A leucine on a helix, bordered by an isoleucine, a proline and several arginines and lysines, marks the site on this target, a bacterial HTH cro/C1-type domain-containing protein.

Target sequence: MAYTLNMTPTALKTWRKRNSYSQGRLAKILGVIPLTVSRWERGVRVIPSFLHLALRCLELEGGELKARVRKRKRR

Starting nanobody: QVQLQESGGGLVQAGGSLRLSCAASGNISSDDERGWYRQAPGKEREFVAGIKGDYTDYADSVKGRFTISRDNAKNTVYLQMNSLKPEDTAVYYCAAVDDLTDTDYWGQGTQVTVSS

Backbone model:
């Protein structure tokens, strides 16, 4: 397993914007304040080593929600 | 284009207080982060305090002593610094972050010197 145990500030910002999260919305989901997300992305607060697991979970849940919404709209 | 202008720095005795101001010119969205950072000689620039919307946050070393606040009518952010210590001596920079444009704006810095 070739994990990066520490997500980089740049990788977090890229991931967040690619997935259409504001700092505030992502913060609410993660249980932190928006300034914590900002400080992670600016490199002035150490990103928790487990954060990548939480982001992966959000990707998987997002895919399931998209599938349900498409079904509803077509019916 | 955003320009930031700091004021309020100076020399103060330990235990004293200073209030820094950071006036912004230009268009800043209501969701823009404003903050204070500081850099002592030979050290990296460190986060001091931030404000975004109604949220505030502080470095552990200044919690309970420093307070960040904002006056939206004047487009100005303040840092009230109480119970100052010699280790607070640094150049203080204000910052504004526009996440939509991925643009950071910085002031030129103001010197704060705390004598023992």
């Amino acid at each position: 397993m070739a994990y990066t145990l520490n997500m980089t500030p740049t990788a977090l910002k890229t991931w967040r914007k690619r997935n259409s999260y504001s700092q505030g919305r992502l913060a609410k989901i993660l249980g932190v304040i928006p300034l914590t997300v900002s400080r992670w992305e600016r490199g002035v607060r150490v990103i928790p080593s487990f954060l990548h697991l939480a982001l992966r979970c959000l990707e998987l849940e997002g895919g399931e929600l998209k599938a349900r919404v498409r079904k509803r709209k077509r019916r | 284009q955003v320009q930031l202008q700091e004021s309020g720095g100076g020399l103060v005795q330990a235990g004293g207080s200073l209030r820094l101001s950071c006036a912004a010119s230009g268009n800043i969205s209501s969701d823009d982060e404003r903050g204070w950072y500081r850099q002592a000689p030979g050290k990296e620039r460190e986060f001091v305090a931030g404000i975004k919307g109604d949220y505030t946050d502080y470095a552990d070393s200044v919690k309970g002593r420093f307070t960040i606040s904002r006056d939206n009518a004047k487009n100005t952010v303040y840092l009230q610094m109480n119970s100052l210590k010699p280790e607070d001596t640094a150049v203080y920079y204000c910052a504004a972050v526009d996440d939509l444009t991925d643009t950071d704006y910085w002031g030129q810095g103001t010197q704060v010197t705390v004598s023992s």

Numbering runs sequentially along each chain, not by an antibody scheme. Every structure and binding effect here is computed, not measured. Each mutant is built from, and compared with, the best design so far, called the incumbent. Replacements are always in the nanobody.

Problem: Lys52 in CDR2 rests against target Pro34 and Leu35. Estimate whether Lys52Met improves, impairs or maintains binding.

Solution: It likely maintains binding, and the incumbent stays. Methionine touches the same residues, suggesting that lysine's charge adds little.

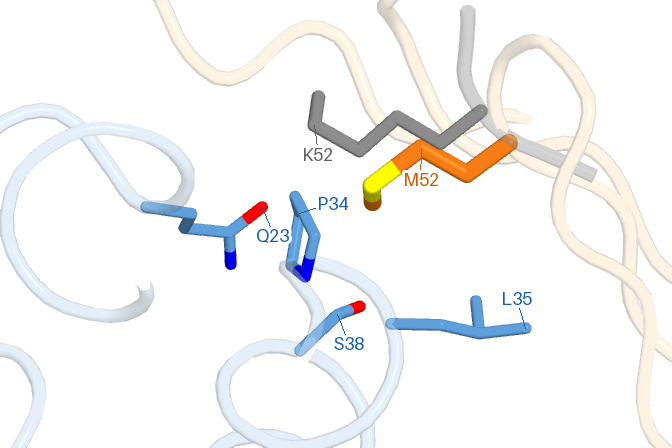
Lys52Met near target Pro34 and Leu35, with the old side chain gray, the new one orange and target residues blue. These views use one predicted model apiece and draw its polar contacts as dashes; the text counts only contacts that most of the models share.

Problem: Tyr58 in CDR2 grazes target Arg39. Asp99 in CDR3 forms salt bridges with target Arg16 and Lys17 but lies near the like-charged Glu41. Will Tyr58Pro with Asp99Phe engage the target more strongly?

Solution: No, less strongly, by prediction. No reliable bound arrangement emerges. Proline may distort the backbone, and phenylalanine cannot form salt bridges.

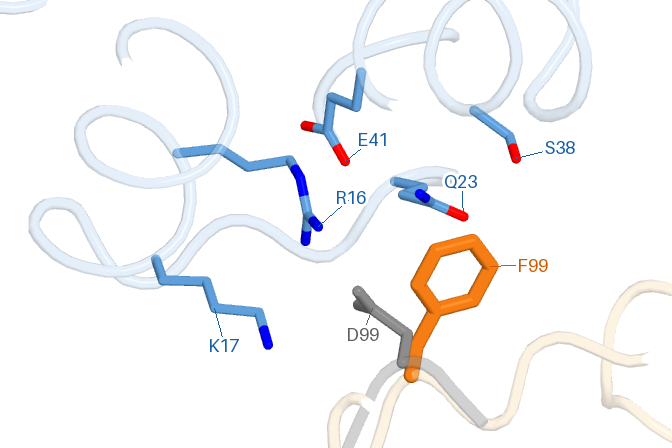
Asp99Phe, overlaid on the earlier pose, near target Arg16 and Lys17.

Problem: Gly50 and Ile51 in CDR2 only brush target Leu35. Would a Gly50Pro, Ile51Leu mutant lose grip?

Solution: Yes, its predicted grip loosens, and its placement is uncertain. Such faint contacts explain little, though proline might strain the strand.

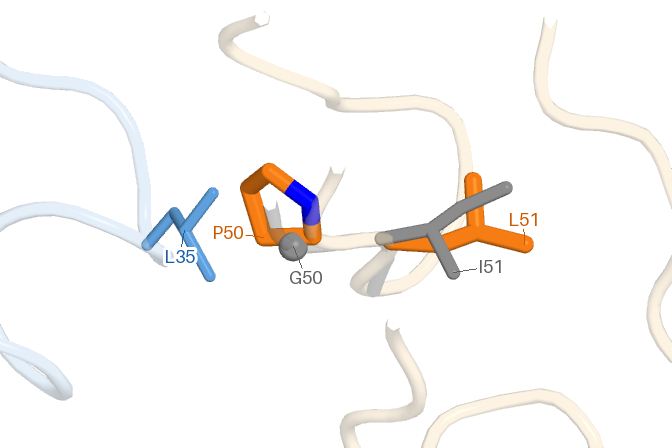
Gly50Pro and Ile51Leu beside target Leu35.

Problem: Glu33 in CDR1 touches target Leu35 and hydrogen-bonds to Ser38, while Tyr55 in CDR2 covers target Ile33 and Pro34. Estimate the effect of Glu33Asp with Tyr55Met.

Solution: The pair likely impairs binding, leaving no dependable model of the complex. Aspartate may fall short of Ser38, or the ring may be missed.

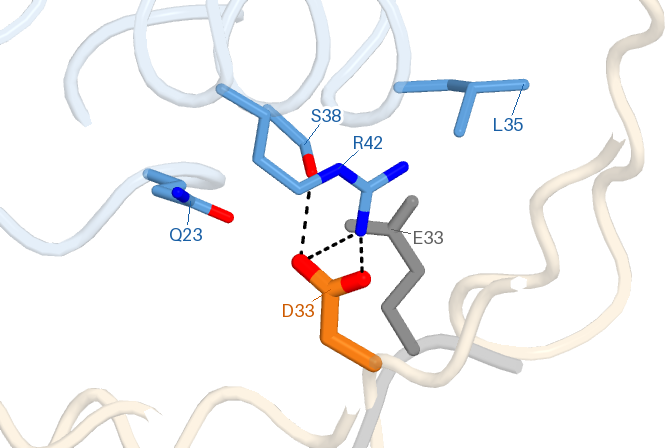
Glu33Asp near target Leu35 and Ser38.

Problem: Lys52 and Tyr55 together cover target Ile33, Pro34 and Leu35. Will Lys52Arg with Tyr55Lys engage more strongly?

Solution: No, weaker binding is expected, with no convincing pose. Added positive charge probably suits neither this nonpolar patch nor its basic surroundings.

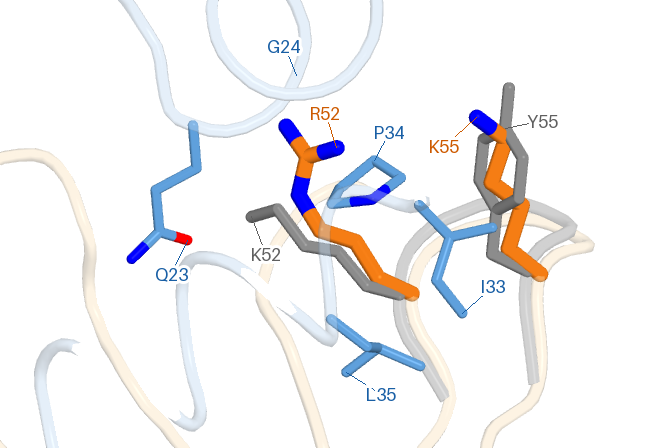
Lys52Arg and Tyr55Lys, overlaid on the earlier pose, near target Ile33, Pro34 and Leu35.

Problem: Besides its salt bridges, Asp99 makes a backbone hydrogen bond to target Lys17. Would Asp99Leu alone loosen the grip?

Solution: Yes, the modelled grip loosens, and the nanobody finds no clear placement. Leucine is similar in size, so lost polarity is the likely cause.

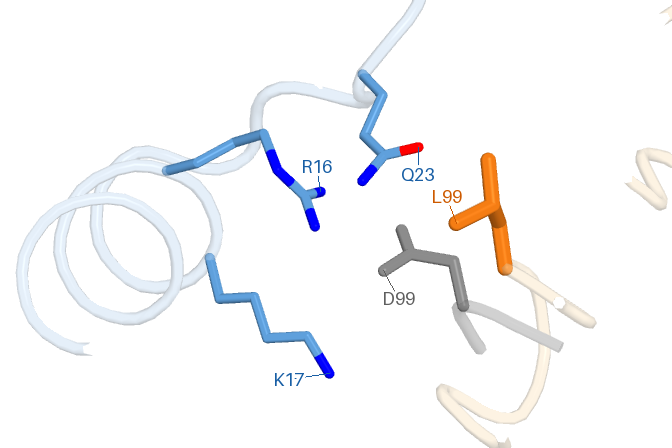
Asp99Leu near target Arg16, Lys17 and Gln23.

Problem: Tyr55 lies on target Ile33 and Pro34, and Asp99 pairs with target Arg16 and Lys17. Estimate the effect of Tyr55Leu with Asp99Phe.

Solution: They likely impair binding, and the pose is unresolved. This fits a need for polarity at 99, although Leu55 may contribute.

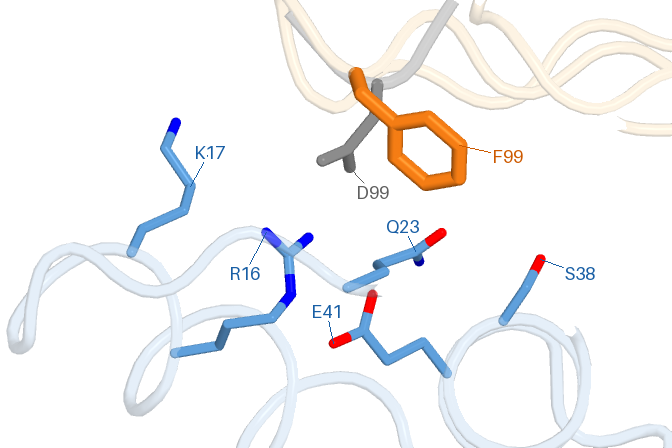
Asp99Phe near target Arg16, Lys17 and Glu41.

Problem: Val97 in CDR3 sits against target Arg42. Will Val97Phe engage more strongly?

Solution: Yes, far more strongly by prediction, and this mutant becomes the incumbent. Phe97 also lies against Arg42, while nanobody framework residue Tyr37 loses its hydrogen bond to Arg42 and its contact with target Val44. The ring probably outweighs those losses by offering arginine a broad face for a cation–π interaction.

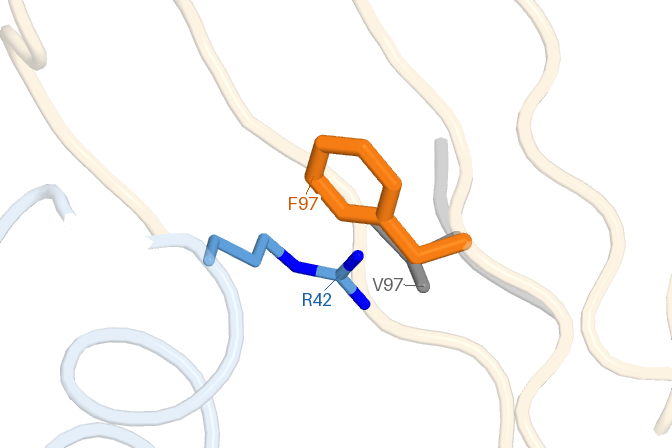
Val97Phe beside target Arg42.

Problem: Asp57 in CDR2 touches target Ile33 and Leu35 and forms a salt bridge with Arg39. Asp104 in CDR3 forms one with target Arg42. Would Asp57Ser with Asp104Glu loosen the grip?

Solution: Yes, the predicted grip loosens greatly. Ser57 keeps Leu35 but only hydrogen-bonds to Arg39, and Glu104 makes no lasting contact. Nanobody Tyr37 regains its bond to Arg42, which apparently cannot offset the lost salt bridges.

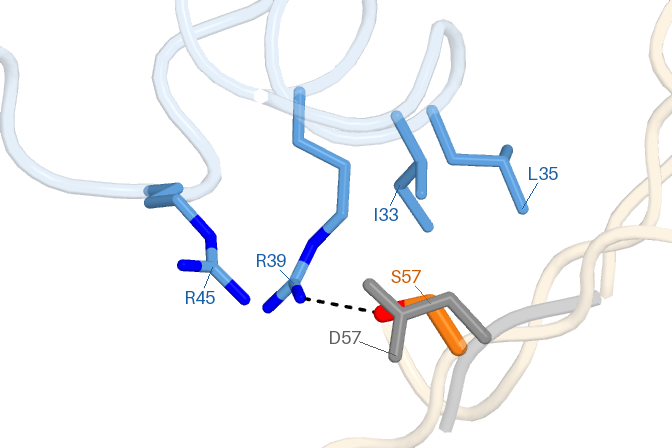
Asp57Ser near target Ile33, Leu35 and Arg39.

Problem: Asp99 pairs with target Arg16 and Lys17 and now touches Gln23, while Asp104 pairs with target Arg42. Estimate the effect of Asp99Ser with Asp104Gln.

Solution: They likely impair binding severely, and no trustworthy pose results. Both remove charges facing basic residues, and serine may be too short to compensate.

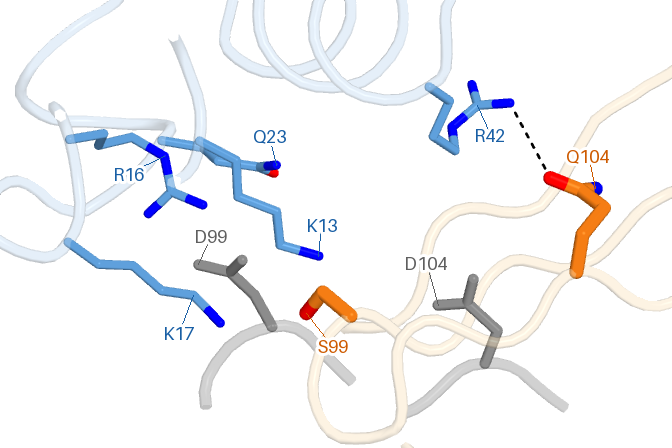
Asp99Ser and Asp104Gln near target Arg16, Lys17 and Arg42.

Problem: Tyr55 covers target Ile33 and Pro34, and Asp99 meets target Arg16, Lys17 and Gln23. Will Tyr55Arg with Asp99Thr engage more strongly?

Solution: No, far less strongly in the prediction, with the placement in doubt. Arginine puts charge on a nonpolar patch and threonine offers little reach, so either could be responsible.

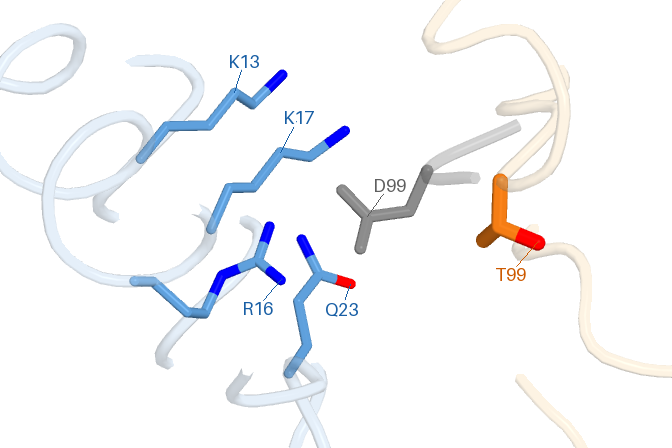
Asp99Thr, overlaid on the earlier pose, near target Arg16, Lys17 and Gln23.

Problem: Lys52 leans on target Pro34 and Leu35, and Asp99 holds target Arg16 and Lys17. Would Lys52Gln with Asp99Gln loosen the grip?

Solution: No, the predicted grip tightens, giving a new incumbent. Gln52 keeps its packing and adds hydrogen bonds to target Gln23 and the Leu35 backbone. Gln99 hydrogen-bonds to Arg16, Lys17 and Gln23, partly through backbone atoms. Nanobody Leu100 gains a backbone bond to Lys17, and nanobody Asp102 shifts its salt bridge from target Lys13 to Lys17. A long, neutral amide can apparently stand in for the charge at 99, though the replacements share the credit.

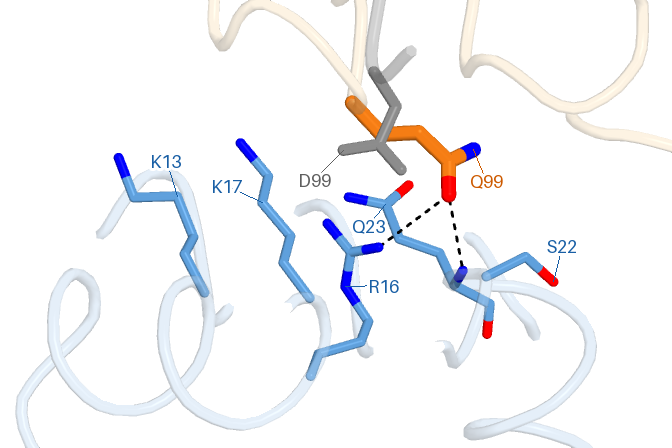
Asp99Gln near target Arg16, Lys17 and Gln23.

Problem: Gly53 in CDR2 has no stable target contact, and Tyr55 lies on target Ile33 and Pro34. Estimate the effect of Gly53Leu with Tyr55Phe.

Solution: They likely improve binding, and both are carried forward. Leu53 skims target Gly24 and Pro34, while Phe55 preserves the ring's contacts. A more nonpolar surface may suit this patch, but neither replacement is tested alone.

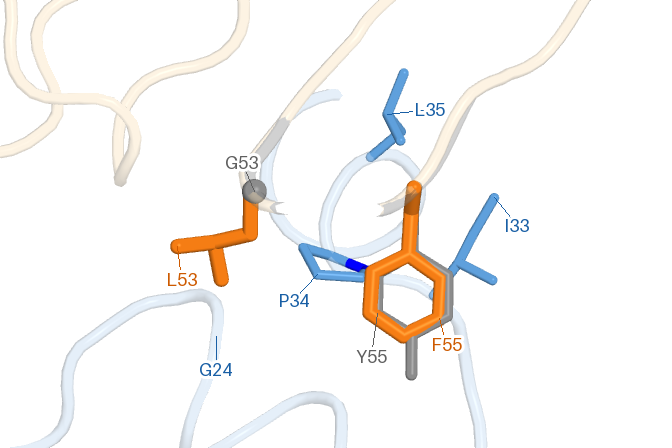
Gly53Leu and Tyr55Phe near target Gly24, Ile33 and Pro34.

Problem: Phe55 covers target Ile33 and Pro34, and Asp57 pairs with target Arg39. Will Phe55Met with Asp57Lys engage more strongly?

Solution: No, less strongly, as modelled. Met55 retains its contacts, but Lys57 touches Arg39 without a salt bridge and approaches target Arg45. Nanobody Phe47 also loses contact with Arg39. Repulsion is a plausible cause, though the missing ring may matter too.

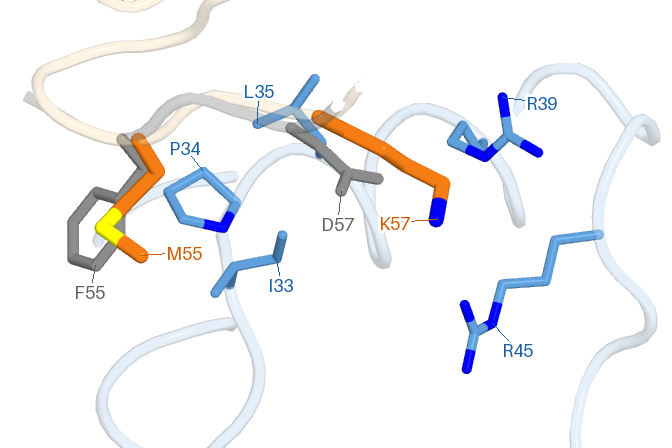
Phe55Met and Asp57Lys near target Ile33, Pro34, Arg39 and Arg45.

Problem: Thr56 in CDR2 grazes target Leu35, and Gln99 hydrogen-bonds to target Arg16, Lys17 and Gln23. Would Thr56Asp with Gln99Leu loosen the grip?

Solution: Yes, a much looser grip is expected. Asp56 only brushes Ile33 and Leu35. Leu99 merely rests on Gln23, and nanobody Leu100 loses its bond to Lys17. The vanished hydrogen bonds probably matter most, consistent with Asp99Leu.

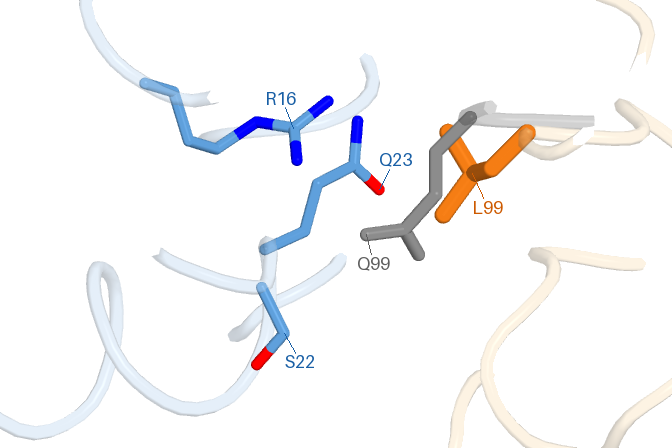
Gln99Leu near target Arg16 and Gln23.

Problem: Leu53 lightly touches target Gly24 and Pro34. Estimate the effect of Leu53Phe.

Solution: It likely impairs binding severely. Phe53 packs more fully against both residues, so the contacts alone do not explain the loss. The rigid ring may crowd this spot.

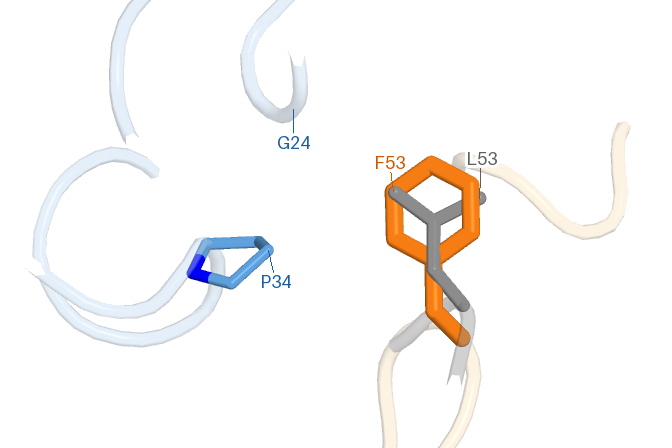
Leu53Phe near target Gly24 and Pro34.

The best design carries Lys52Gln, Gly53Leu, Tyr55Phe, Val97Phe and Asp99Gln. It is predicted to bind far better than the starting nanobody, with a confidently modelled interface.

Final sequence: QVQLQESGGGLVQAGGSLRLSCAASGNISSDDERGWYRQAPGKEREFVAGIQLDFTDYADSVKGRFTISRDNAKNTVYLQMNSLKPEDTAVYYCAAFDQLTDTDYWGQGTQVTVSS

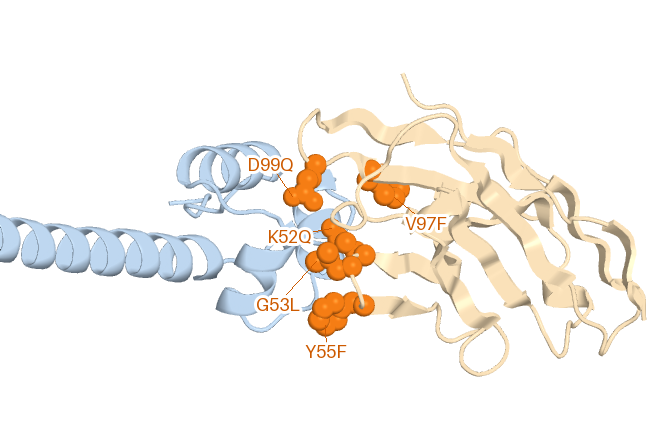
The final complex, with the target pale blue, the nanobody pale orange and side chains differing from the start as orange spheres.

The predictions favor an aromatic ring at nanobody position 97 against target Arg42, the clearest single gain. At 99 they favor a polar side chain able to bond with target Arg16 and its neighbors, with glutamine in the best design. Around target Ile33, Pro34 and Leu35, they favor glutamine at 52, leucine at 53 and phenylalanine at 55, although these gains come from paired replacements. Acidic nanobody residues complete the interface: Glu33 meets target Ser38 and Arg42, Asp57 meets Arg39, and Asp102 meets Lys17.

The predictions argue against leucine at 99 and phenylalanine at 53. Less certainly, because other replacements accompany them, they also disfavor phenylalanine or short hydroxyl side chains at 99, positive charge at 55 or 57, replacing Asp104, and proline at 50 or 58.